Interviewer: The target is an anaerobic typically selenocysteine-containing protein from Methylobacteriaceae, possibly just one domain of it.

Target sequence: MPRRSTRLRIPAVLLAAVTGLALPAAAQAQGQGKPLPPPASDAMPSIELTVEMRDGHPVCLPMELRLPADTNVALNVVSRADQPVTITMPGQFENGRVLHADGDLVHVASEKGYTVKREGRGQLRLRTVSAGEKSFACTGANSRSNPSEGKVILTPPAG

Starting binder, the first working design: SMTEEELKENLRDAVKDHQGNYDNLYKYLKIFIGDMIPDEDELLDVAEKFLEEYADKVPPDQRRDYRRILRKIKRFIRRLKRRNRRR

The predicted pose of the binder on its target:
Amino acid sequence: MPRRSTRLRIPAVLLAAVTGLALPAAAQAQGQGKPLPPPASDAMPSIELTVEMRDGHPVCLPMELRLPADTNVALNVVSRADQPVTITMPGQFENGRVLHADGDLVHVASEKGYTVKREGRGQLRLRTVSAGEKSFACTGANSRSNPSEGKVILTPPAG
Amino acid sequence: SMTEEELKENLRDAVKDHQGNYDNLYKYLKIFIGDMIPDEDELLDVAEKFLEEYADKVPPDQRRDYRRILRKIKRFIRRLKRRNRRR
């Protein structure tokens, strides 16, 4: 029977041969994924991000979020918004960099962000990305086409 | 306040954004519905009907998981409507 295992026919000959197959299969399972390198600092500082209502729509503060780069942080999210708010931070909420999420936070399946419920709070433990200036956005459920934009400033951790 | 069309658009986006991860879809829908339309019985009915009808658009191999969370969200909606009748 030709099987579902179609995959297997992948010119077994060629592929199989090399294959260091063991490696590809197992390693690939984890998002490719390489393991994160050790953090650049042993510290895990707590950083606050609050959602507030301004002029009828949610904004995240501070608008310039400062994080140490390449290390672990605890991002504490506190919302005072009257609606759920989705926080998106390109590069930061993917590739295994969200070590733990707790509280009133729900991961968006596309890894685009985390949603905090109205007046909710939670914590994200993150391995931060490399130094540089990145963006983030906070989008209220009532104004999906009008996100509040901010910056993430990542600097090497102090010694 | 949210219109019926806006509600349906949001629900469609939510299901698409959580395809394959239906436990997270359930958690998100509880937040969204509970925060945005908890007191709007008419819109709660629209949401329930939309999610029921959406099942046919879910990949066949995922429909069991989708229907499992659909039952849970329907129960949540029913609970909200009971609370609304007591006010």

Both the structures and the direction in which each change moves binding are computer predictions, and no measurement has confirmed them. Take the first variant, K8->E, H18->F and P38->G together. Is it predicted to strengthen or weaken binding to the target?

Designer: It is predicted to weaken it, so the working design stays as it was. K8 and H18 sit in the binder's first helix and P38 in a loop. Only H18 touches the target, resting on V108 and A109; F18 keeps V108 but loses A109. Nearby, the backbone of binder D17 gives up its hydrogen bonds to the backbone of target A109 and S110. Those losses probably matter, though the three substitutions can't be separated.

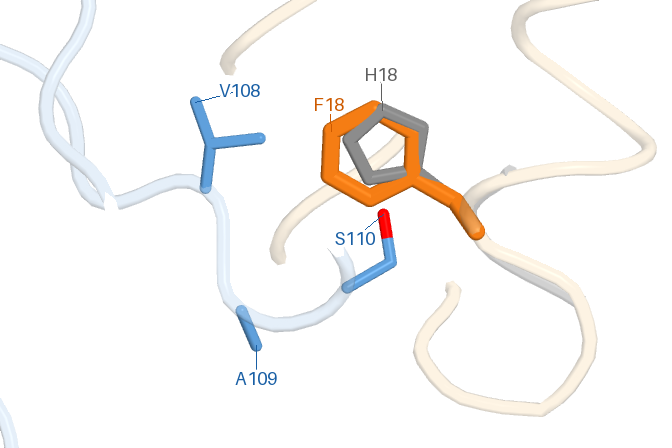
Binder H18->F near target V108, A109 and S110, with the old side chain gray, the new one orange and the target's residues blue. In every panel, a dashed line is a polar contact in that particular model; some don't hold up in repeat predictions, and the text doesn't count them.

Interviewer: Next, M2->Q, D17->N and I31->K. Would they leave the binder binding the target any differently from the working design?

Designer: Yes, far more weakly, according to the prediction, and none is kept. In the working design, M2 only grazes target N142, D17 packs against V108 and holds the backbone bonds to A109 and S110, and I31, in the second helix, packs against P84, V106 and K117. The variant has no reliable predicted placement, so its new contacts can't be read. A likely factor is that K31 brings a positive charge to a spot beside nonpolar V106 and positively charged K117.

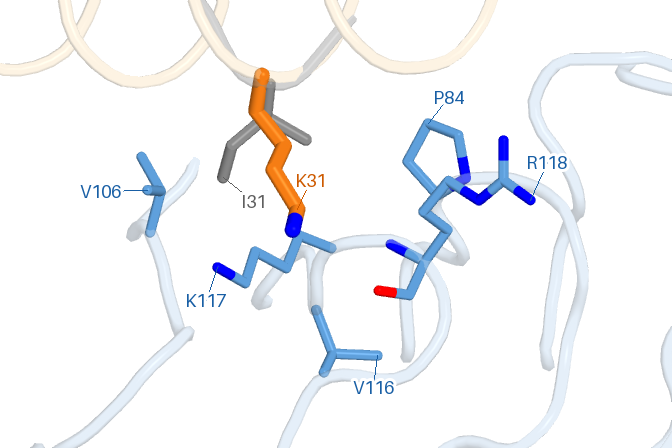
Binder I31->K, with the variant laid onto the earlier pose, near target P84, V106, V116, K117 and R118.

Interviewer: With M2->S, N24->W and I31->Y, is binding to the target tightened or loosened?

Designer: Loosened, and by a lot, if the prediction holds; the working design is unchanged. N24, in the second helix, makes only slight contact with target V106 and H107, while I31 has its nonpolar packing on P84, V106 and K117. Again the model can't place the variant with confidence. Two bulky aromatic side chains arrive on the same helix, and they may simply be too large for the space, but the prediction doesn't say which one matters more.

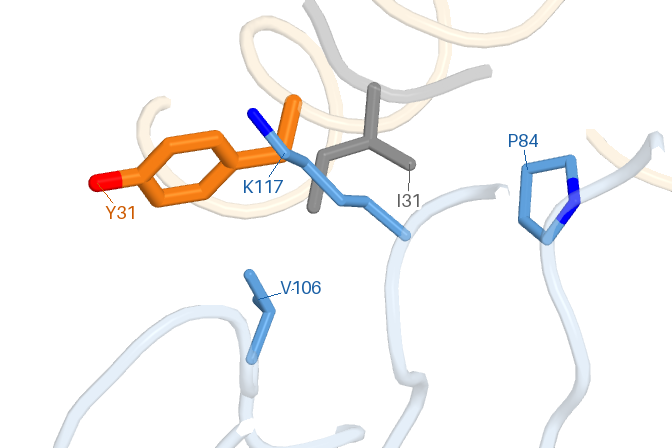
Binder I31->Y near target P84, V106 and K117.

Interviewer: Is the variant with T3->S, N10->H and D13->W an improvement over the working design for binding the target?

Designer: Yes, it is a predicted improvement, and all three substitutions are carried forward. Residue 3 has no steady contact before or after. On the first helix, N10 had a hydrogen bond to target R144; H10 keeps one and also packs on R144 and A141. D13 had a salt bridge with R144; W13 replaces it with packing on V108, E111 and R144 and a hydrogen bond to E111. D17 trades its backbone bonds for a hydrogen bond to S110, and H18 no longer packs on V108. The broad aromatic surface of W13 plausibly helps, though its share can't be isolated.

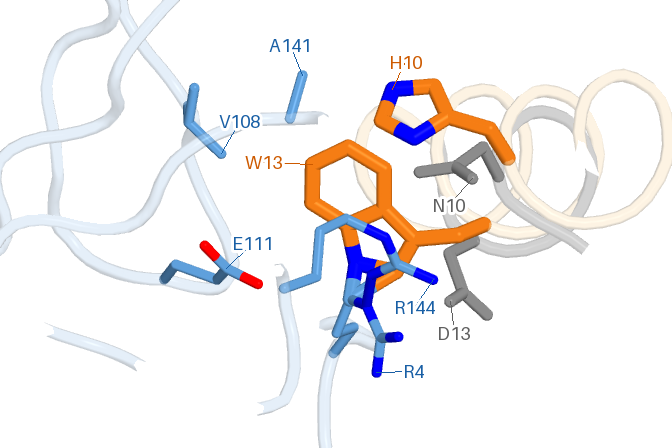
Binder N10->H and D13->W near target R4, V108, E111, A141 and R144.

Interviewer: What happens to affinity for the target when E9->R, N24->D and I31->M are introduced?

Designer: Predicted affinity falls a long way, and the substitutions are dropped. Yet the contacts look healthy. Residue 9 has no steady contact either way, D24 still just touches target V106 and H107, and M31 keeps the packing on P84, V106 and K117 while adding T115. These contacts don't explain the drop, and nothing here shows which substitution is responsible.

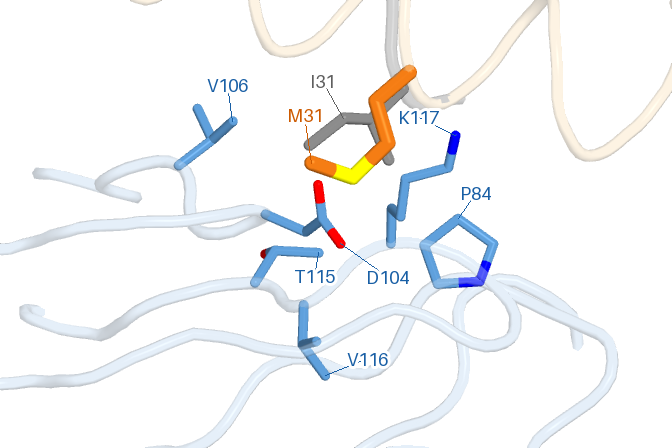
Binder I31->M near target P84, D104, V106, T115, V116 and K117.

Interviewer: Does combining N24->L with D35->W make the binder–target association less stable?

Designer: Yes, much less stable by prediction, so neither is kept. D35, in the second helix, packs on target P84, K117 and R118. Its side chain bonds to the backbone of R118, and its own backbone also bonds to R118. The variant has no dependable modelled pose. Tryptophan removes a negative charge that sits next to two positively charged target residues, which is a reasonable suspect, although N24->L came along with it.

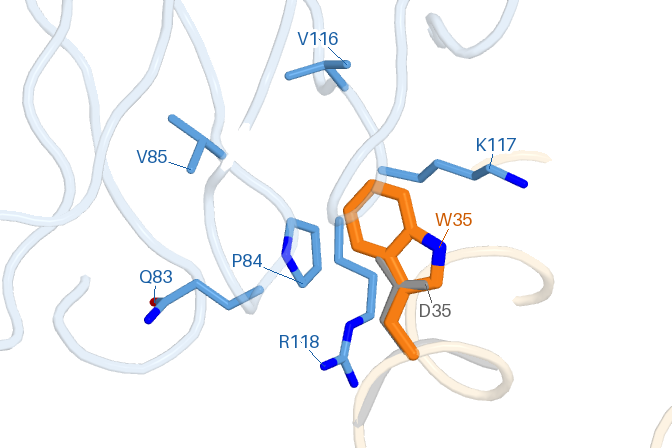
Binder D35->W, with the variant laid onto the earlier pose, near target Q83, P84, V85, V116, K117 and R118.

Interviewer: Now a milder change at that position: M2->Y with D35->E. Is it predicted to strengthen or weaken binding?

Designer: To weaken it, and strongly; the working design stands. Y2 actually gains hydrogen bonds, to target N142 and to the backbone of A141, and N24 gains one to the backbone of H107. E35 keeps both its hydrogen bonds to R118 and its packing on K117 and R118, but loses P84. Elsewhere W13 comes away from V108 and Y28 from V106. The charge at 35 is preserved, so the extra length of glutamate may be what disturbs the fit, with M2->Y a possible contributor.

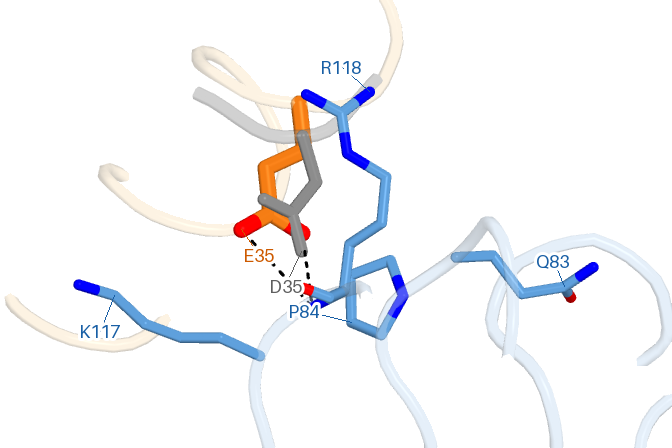
Binder D35->E near target Q83, P84, K117 and R118.

Interviewer: H18->F returns, this time with K16->E. Would that leave the binder binding any differently from the working design?

Designer: Yes, more strongly, by prediction, and both substitutions are carried forward. H18 had a hydrogen bond to the backbone of target H107; F18 packs on V108 instead. Residue 16 makes no steady contact in either version. The whole pose shifts: N24 now packs on V106 and bonds to the backbone of H107, and M36 packs on A141, while H10 and W13 lose their packing on R144 and W13 also leaves E111. A nonpolar ring against nonpolar V108 is a sensible match, but H18->F did not help in its earlier company, so the surroundings seem to count.

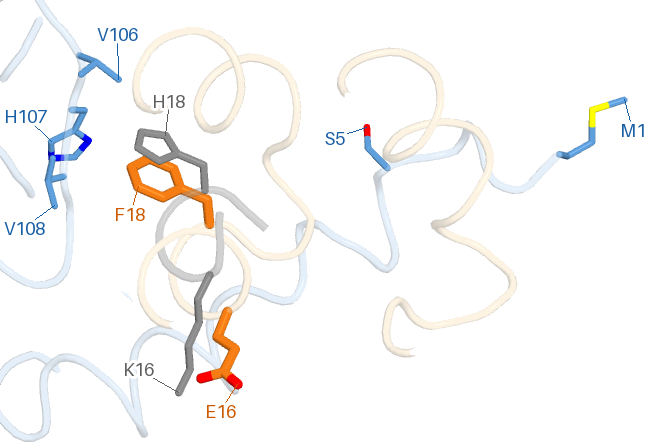
Binder K16->E and H18->F near target M1, S5, V106, H107 and V108.

Interviewer: With F18->I, Y22->R and G34->A, is binding tightened or loosened?

Designer: Loosened considerably, in the prediction, and nothing is kept. I18 still packs on target V108, and residues 22 and 34 have no steady contact before or after. The pose shifts again: H10 regains A141 and W13 regains E111 and R144, while M36 loses A141. That tally would not suggest a large fall, so the contacts leave it unexplained.

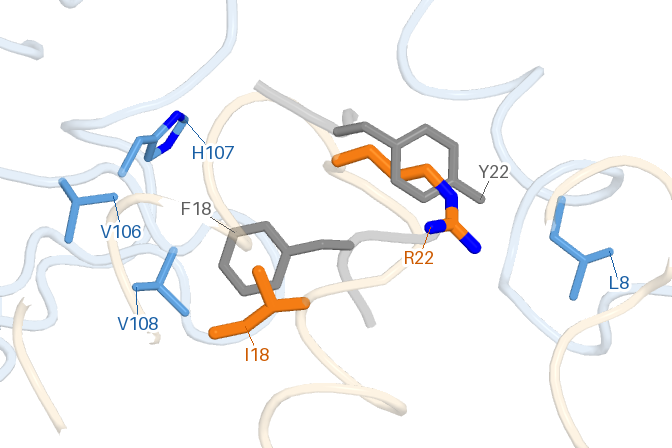
Binder F18->I and Y22->R near target L8, V106, H107 and V108.

Interviewer: Is the variant with E16->T, Y22->F and N24->L an improvement over the working design?

Designer: No, the prediction makes it a big step backward, and the working design is retained. Residues 16 and 22 touch nothing steadily. N24 had packed on target V106 and bonded to the backbone of H107; L24 only brushes both. Leucine's side chain can't form a hydrogen bond, which probably costs something. In the shifted pose, Y28 also loses V108 and D35 loses K117, despite new packing by H10 and W13 on R144 and by D17 on S110.

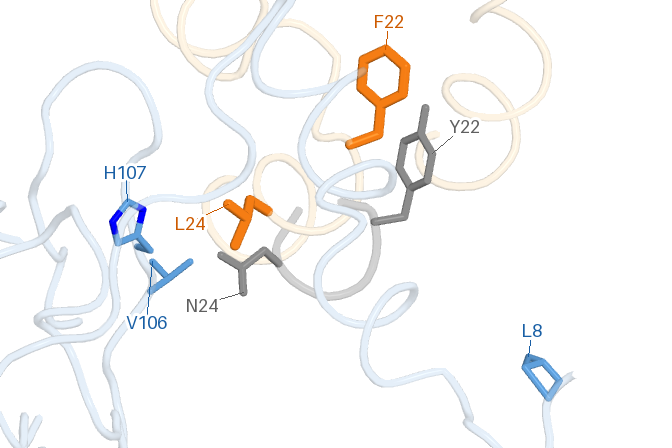
Binder Y22->F and N24->L near target L8, V106 and H107.

Interviewer: What happens to affinity when Y28->V, F32->Y and D65->F go in?

Designer: It is predicted to fall sharply, so they are not adopted. Y28, in the second helix, packs on target V106, V108 and T115. F32 makes only light contact with R144, and D65, in the fourth helix, has no steady contact. The model finds no trustworthy pose for the variant. Valine is much smaller than tyrosine and has no ring, so it likely covers less of that three-residue patch, but the other two substitutions may share the blame.

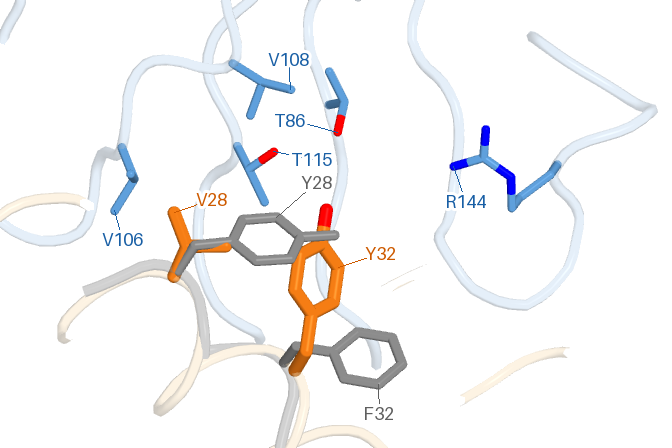
Binder Y28->V and F32->Y near target T86, V106, V108, T115 and R144.

Interviewer: Does the trio H10->D, N24->D and Q62->L make the association less stable?

Designer: No, stability is predicted to be about the same, and with no gain the working design isn't replaced. H10 had a hydrogen bond to target R144, and D10 forms a salt bridge with it. D24 keeps its packing on V106 but loses the bond to the backbone of H107. Residue 62 stays out of contact, and in a shifted pose binder E6 now packs on target R3. Perhaps the opposite charges at D10 and R144 offset the bond lost at 24.

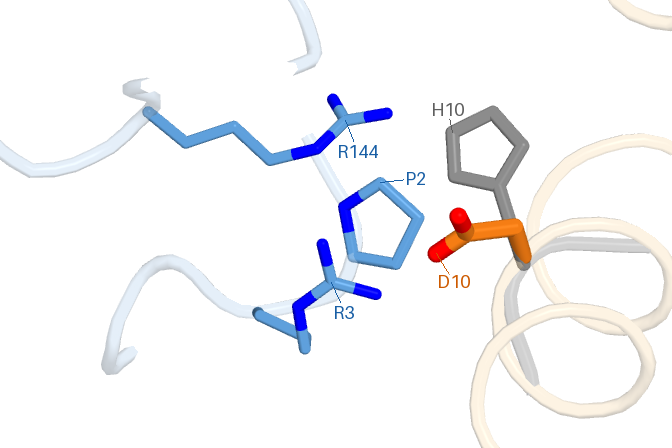
Binder H10->D, with the old binder laid onto the new pose, near target P2, R3 and R144.

Interviewer: Consider W13->M, F32->E and D61->W. Is that predicted to strengthen or weaken binding?

Designer: To weaken it greatly, so all three are set aside. W13 packs on target V108, F32 lightly touches R144, and D61, in the fourth helix, has no steady contact. No pose can be relied on for the variant. Methionine is nonpolar too, but it lacks tryptophan's broad aromatic surface, which may be part of the loss.

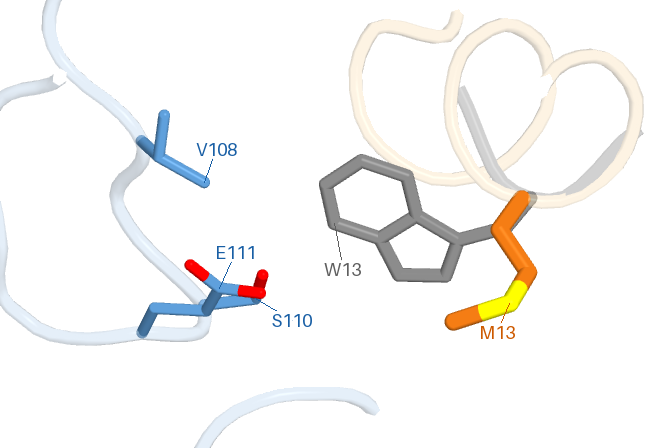
Binder W13->M, with the variant laid onto the earlier pose, near target V108, S110 and E111.

Interviewer: K8->E and P38->G come back, now with I37->V. Would they leave the binder binding the target any differently?

Designer: Yes, more strongly, the prediction says, and all three join the working design. None of these positions has a steady target contact before or after, and no other contact changes. The interface therefore doesn't explain the gain. K8->E and P38->G were also present in the first variant, which fell behind, so they don't guarantee a benefit, and I37->V can't be given the credit either.

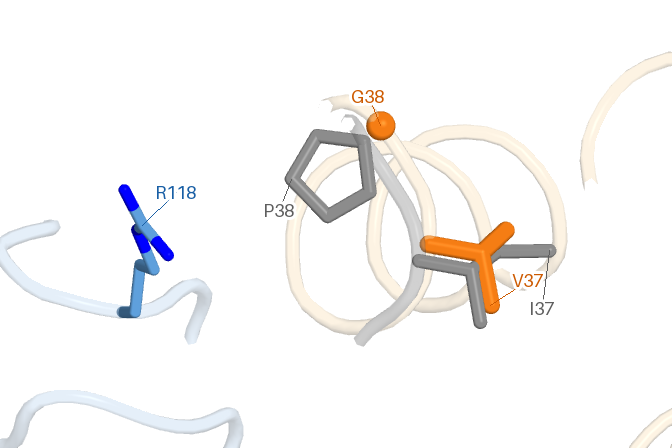
Binder I37->V and P38->G near target R118.

Interviewer: With F18->V, I31->E and D35->Q, is binding tightened or loosened?

Designer: Loosened, and heavily, as far as the model can tell; the working design holds. F18 packs on target V108 and I31 on V106 and K117. D35 packs on P84 and R118, has a salt bridge with K117, and bonds to R118 through both side chain and backbone. The variant can't be placed confidently. Glutamine is neutral, so it can't maintain that salt bridge, which is one likely cost among three changes.

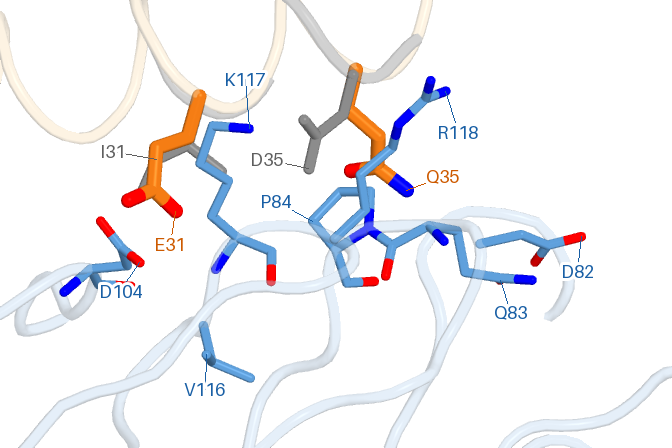
Binder I31->E and D35->Q, with the variant laid onto the earlier pose, near target D82, Q83, P84, D104, V116, K117 and R118.

Interviewer: Is the W13->T and I31->N pair an improvement over the working design?

Designer: No, it's predicted to be a long step backward, and neither is kept. W13 gives up its place against target V108, and I31 its place against V106 and K117, with no reliable pose to show what replaces them. Both new side chains are smaller or more polar than what they replace, a poor match for nonpolar valines. The two effects can't be told apart.

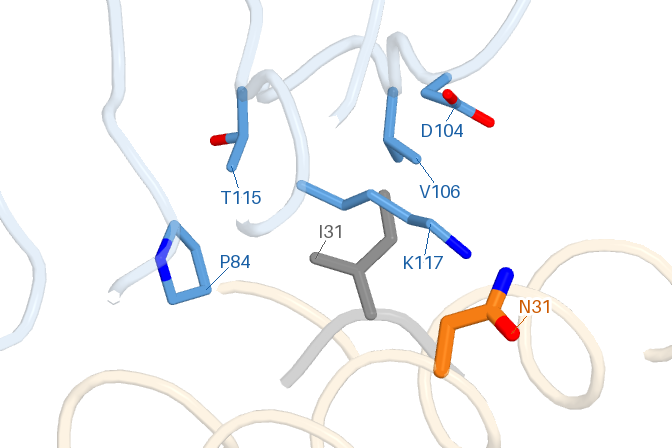
Binder I31->N near target P84, D104, V106, T115 and K117.

Interviewer: What happens to affinity when W13->Y, D17->F and F18->L are introduced?

Designer: Predicted affinity drops steeply, and the working design is left alone. W13 and F18 both pack on target V108, and D17 has a hydrogen bond to S110. The variant's pose is too uncertain to read. Phenylalanine's side chain can't replace D17's hydrogen bond, a probable contributor, but all three positions changed at once.

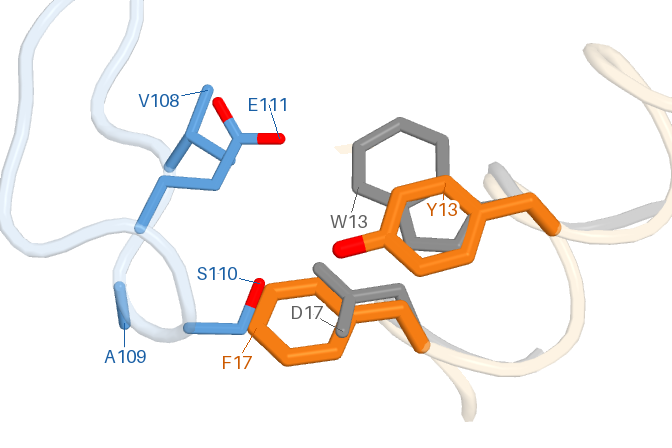
Binder W13->Y and D17->F, with the variant laid onto the earlier pose, near target V108, A109, S110 and E111.

Interviewer: And D17->S, K27->I and D35->Q: do they make the association less stable?

Designer: Yes, much less stable, by prediction, so they are rejected. D17 bonds to target S110, K27 packs on V106, and D35 has its salt bridge with K117 and its bonds to R118. Once more there is no dependable pose. Two negative charges disappear, and the one at 35 faces positively charged target residues, so lost charge pairing is a fair inference. The variant doesn't reveal how much each position contributes.

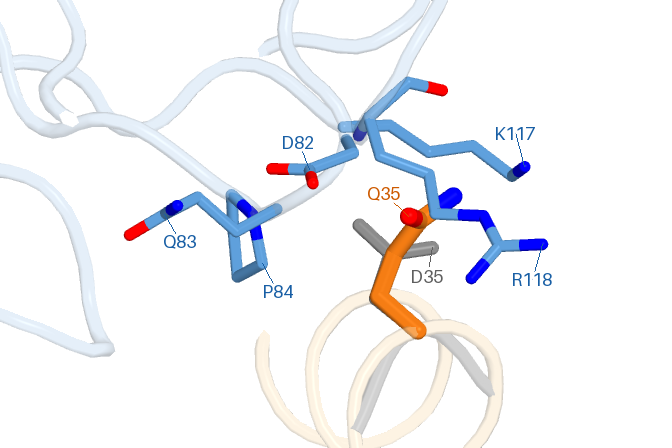
Binder D35->Q, with the variant laid onto the earlier pose, near target Q83, P84, D82, K117 and R118.

Interviewer: Which design comes out best overall?

Designer: The one completed by K8->E, I37->V and P38->G. It also carries T3->S, N10->H, D13->W, K16->E and H18->F, and its binding is predicted to be far stronger than the starting binder's.

Final binder: SMSEEELEEHLRWAVEDFQGNYDNLYKYLKIFIGDMVGDEDELLDVAEKFLEEYADKVPPDQRRDYRRILRKIKRFIRRLKRRNRRR

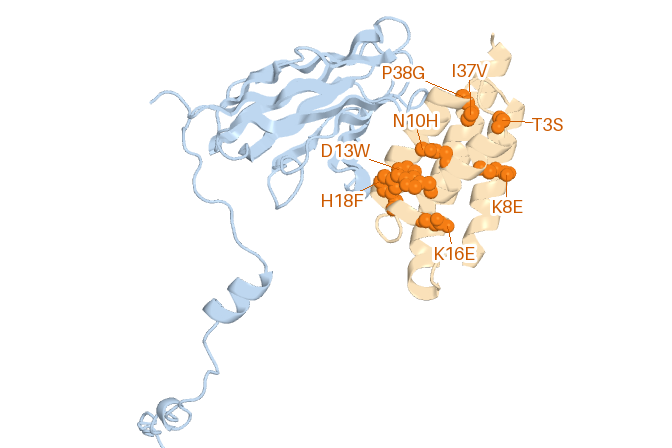
The whole final complex, target pale blue and binder pale orange, with the side chains that differ from the start as orange spheres.

Interviewer: So what does this target want from a binder?

Designer: The predictions favor two neighboring helices with a nonpolar center and well-placed polar contacts around it. On the first helix, W13 and F18 cover target V108. Large aromatic side chains look best there, since the smaller or different ones tried all came in losing combinations. Position 10 should reach R144: asparagine, histidine and aspartate all manage it. D17 is worth keeping for its bond to S110.

On the second helix, I31 suits V106 and K117. Charged, polar, aromatic and even methionine replacements all sat in much weaker variants, though never alone. Y28 spans V106, V108 and T115, and K27 adds packing on V106; each was changed only once, in mixed company. N24 favors a polar side chain: aspartate was tolerated in one combination but not another, while leucine and tryptophan appeared only in losing ones. M36 packs on P84 and A141 and was never varied.

D35 looks the most demanding, with its negative charge facing K117 and its bonds to R118. Tryptophan, glutamine and even glutamate there all accompanied large predicted losses. So avoid neutralizing or lengthening 35, putting charge at 31, or shrinking 13 and 18. Positions away from the target can still shift the prediction, for reasons the contacts don't show.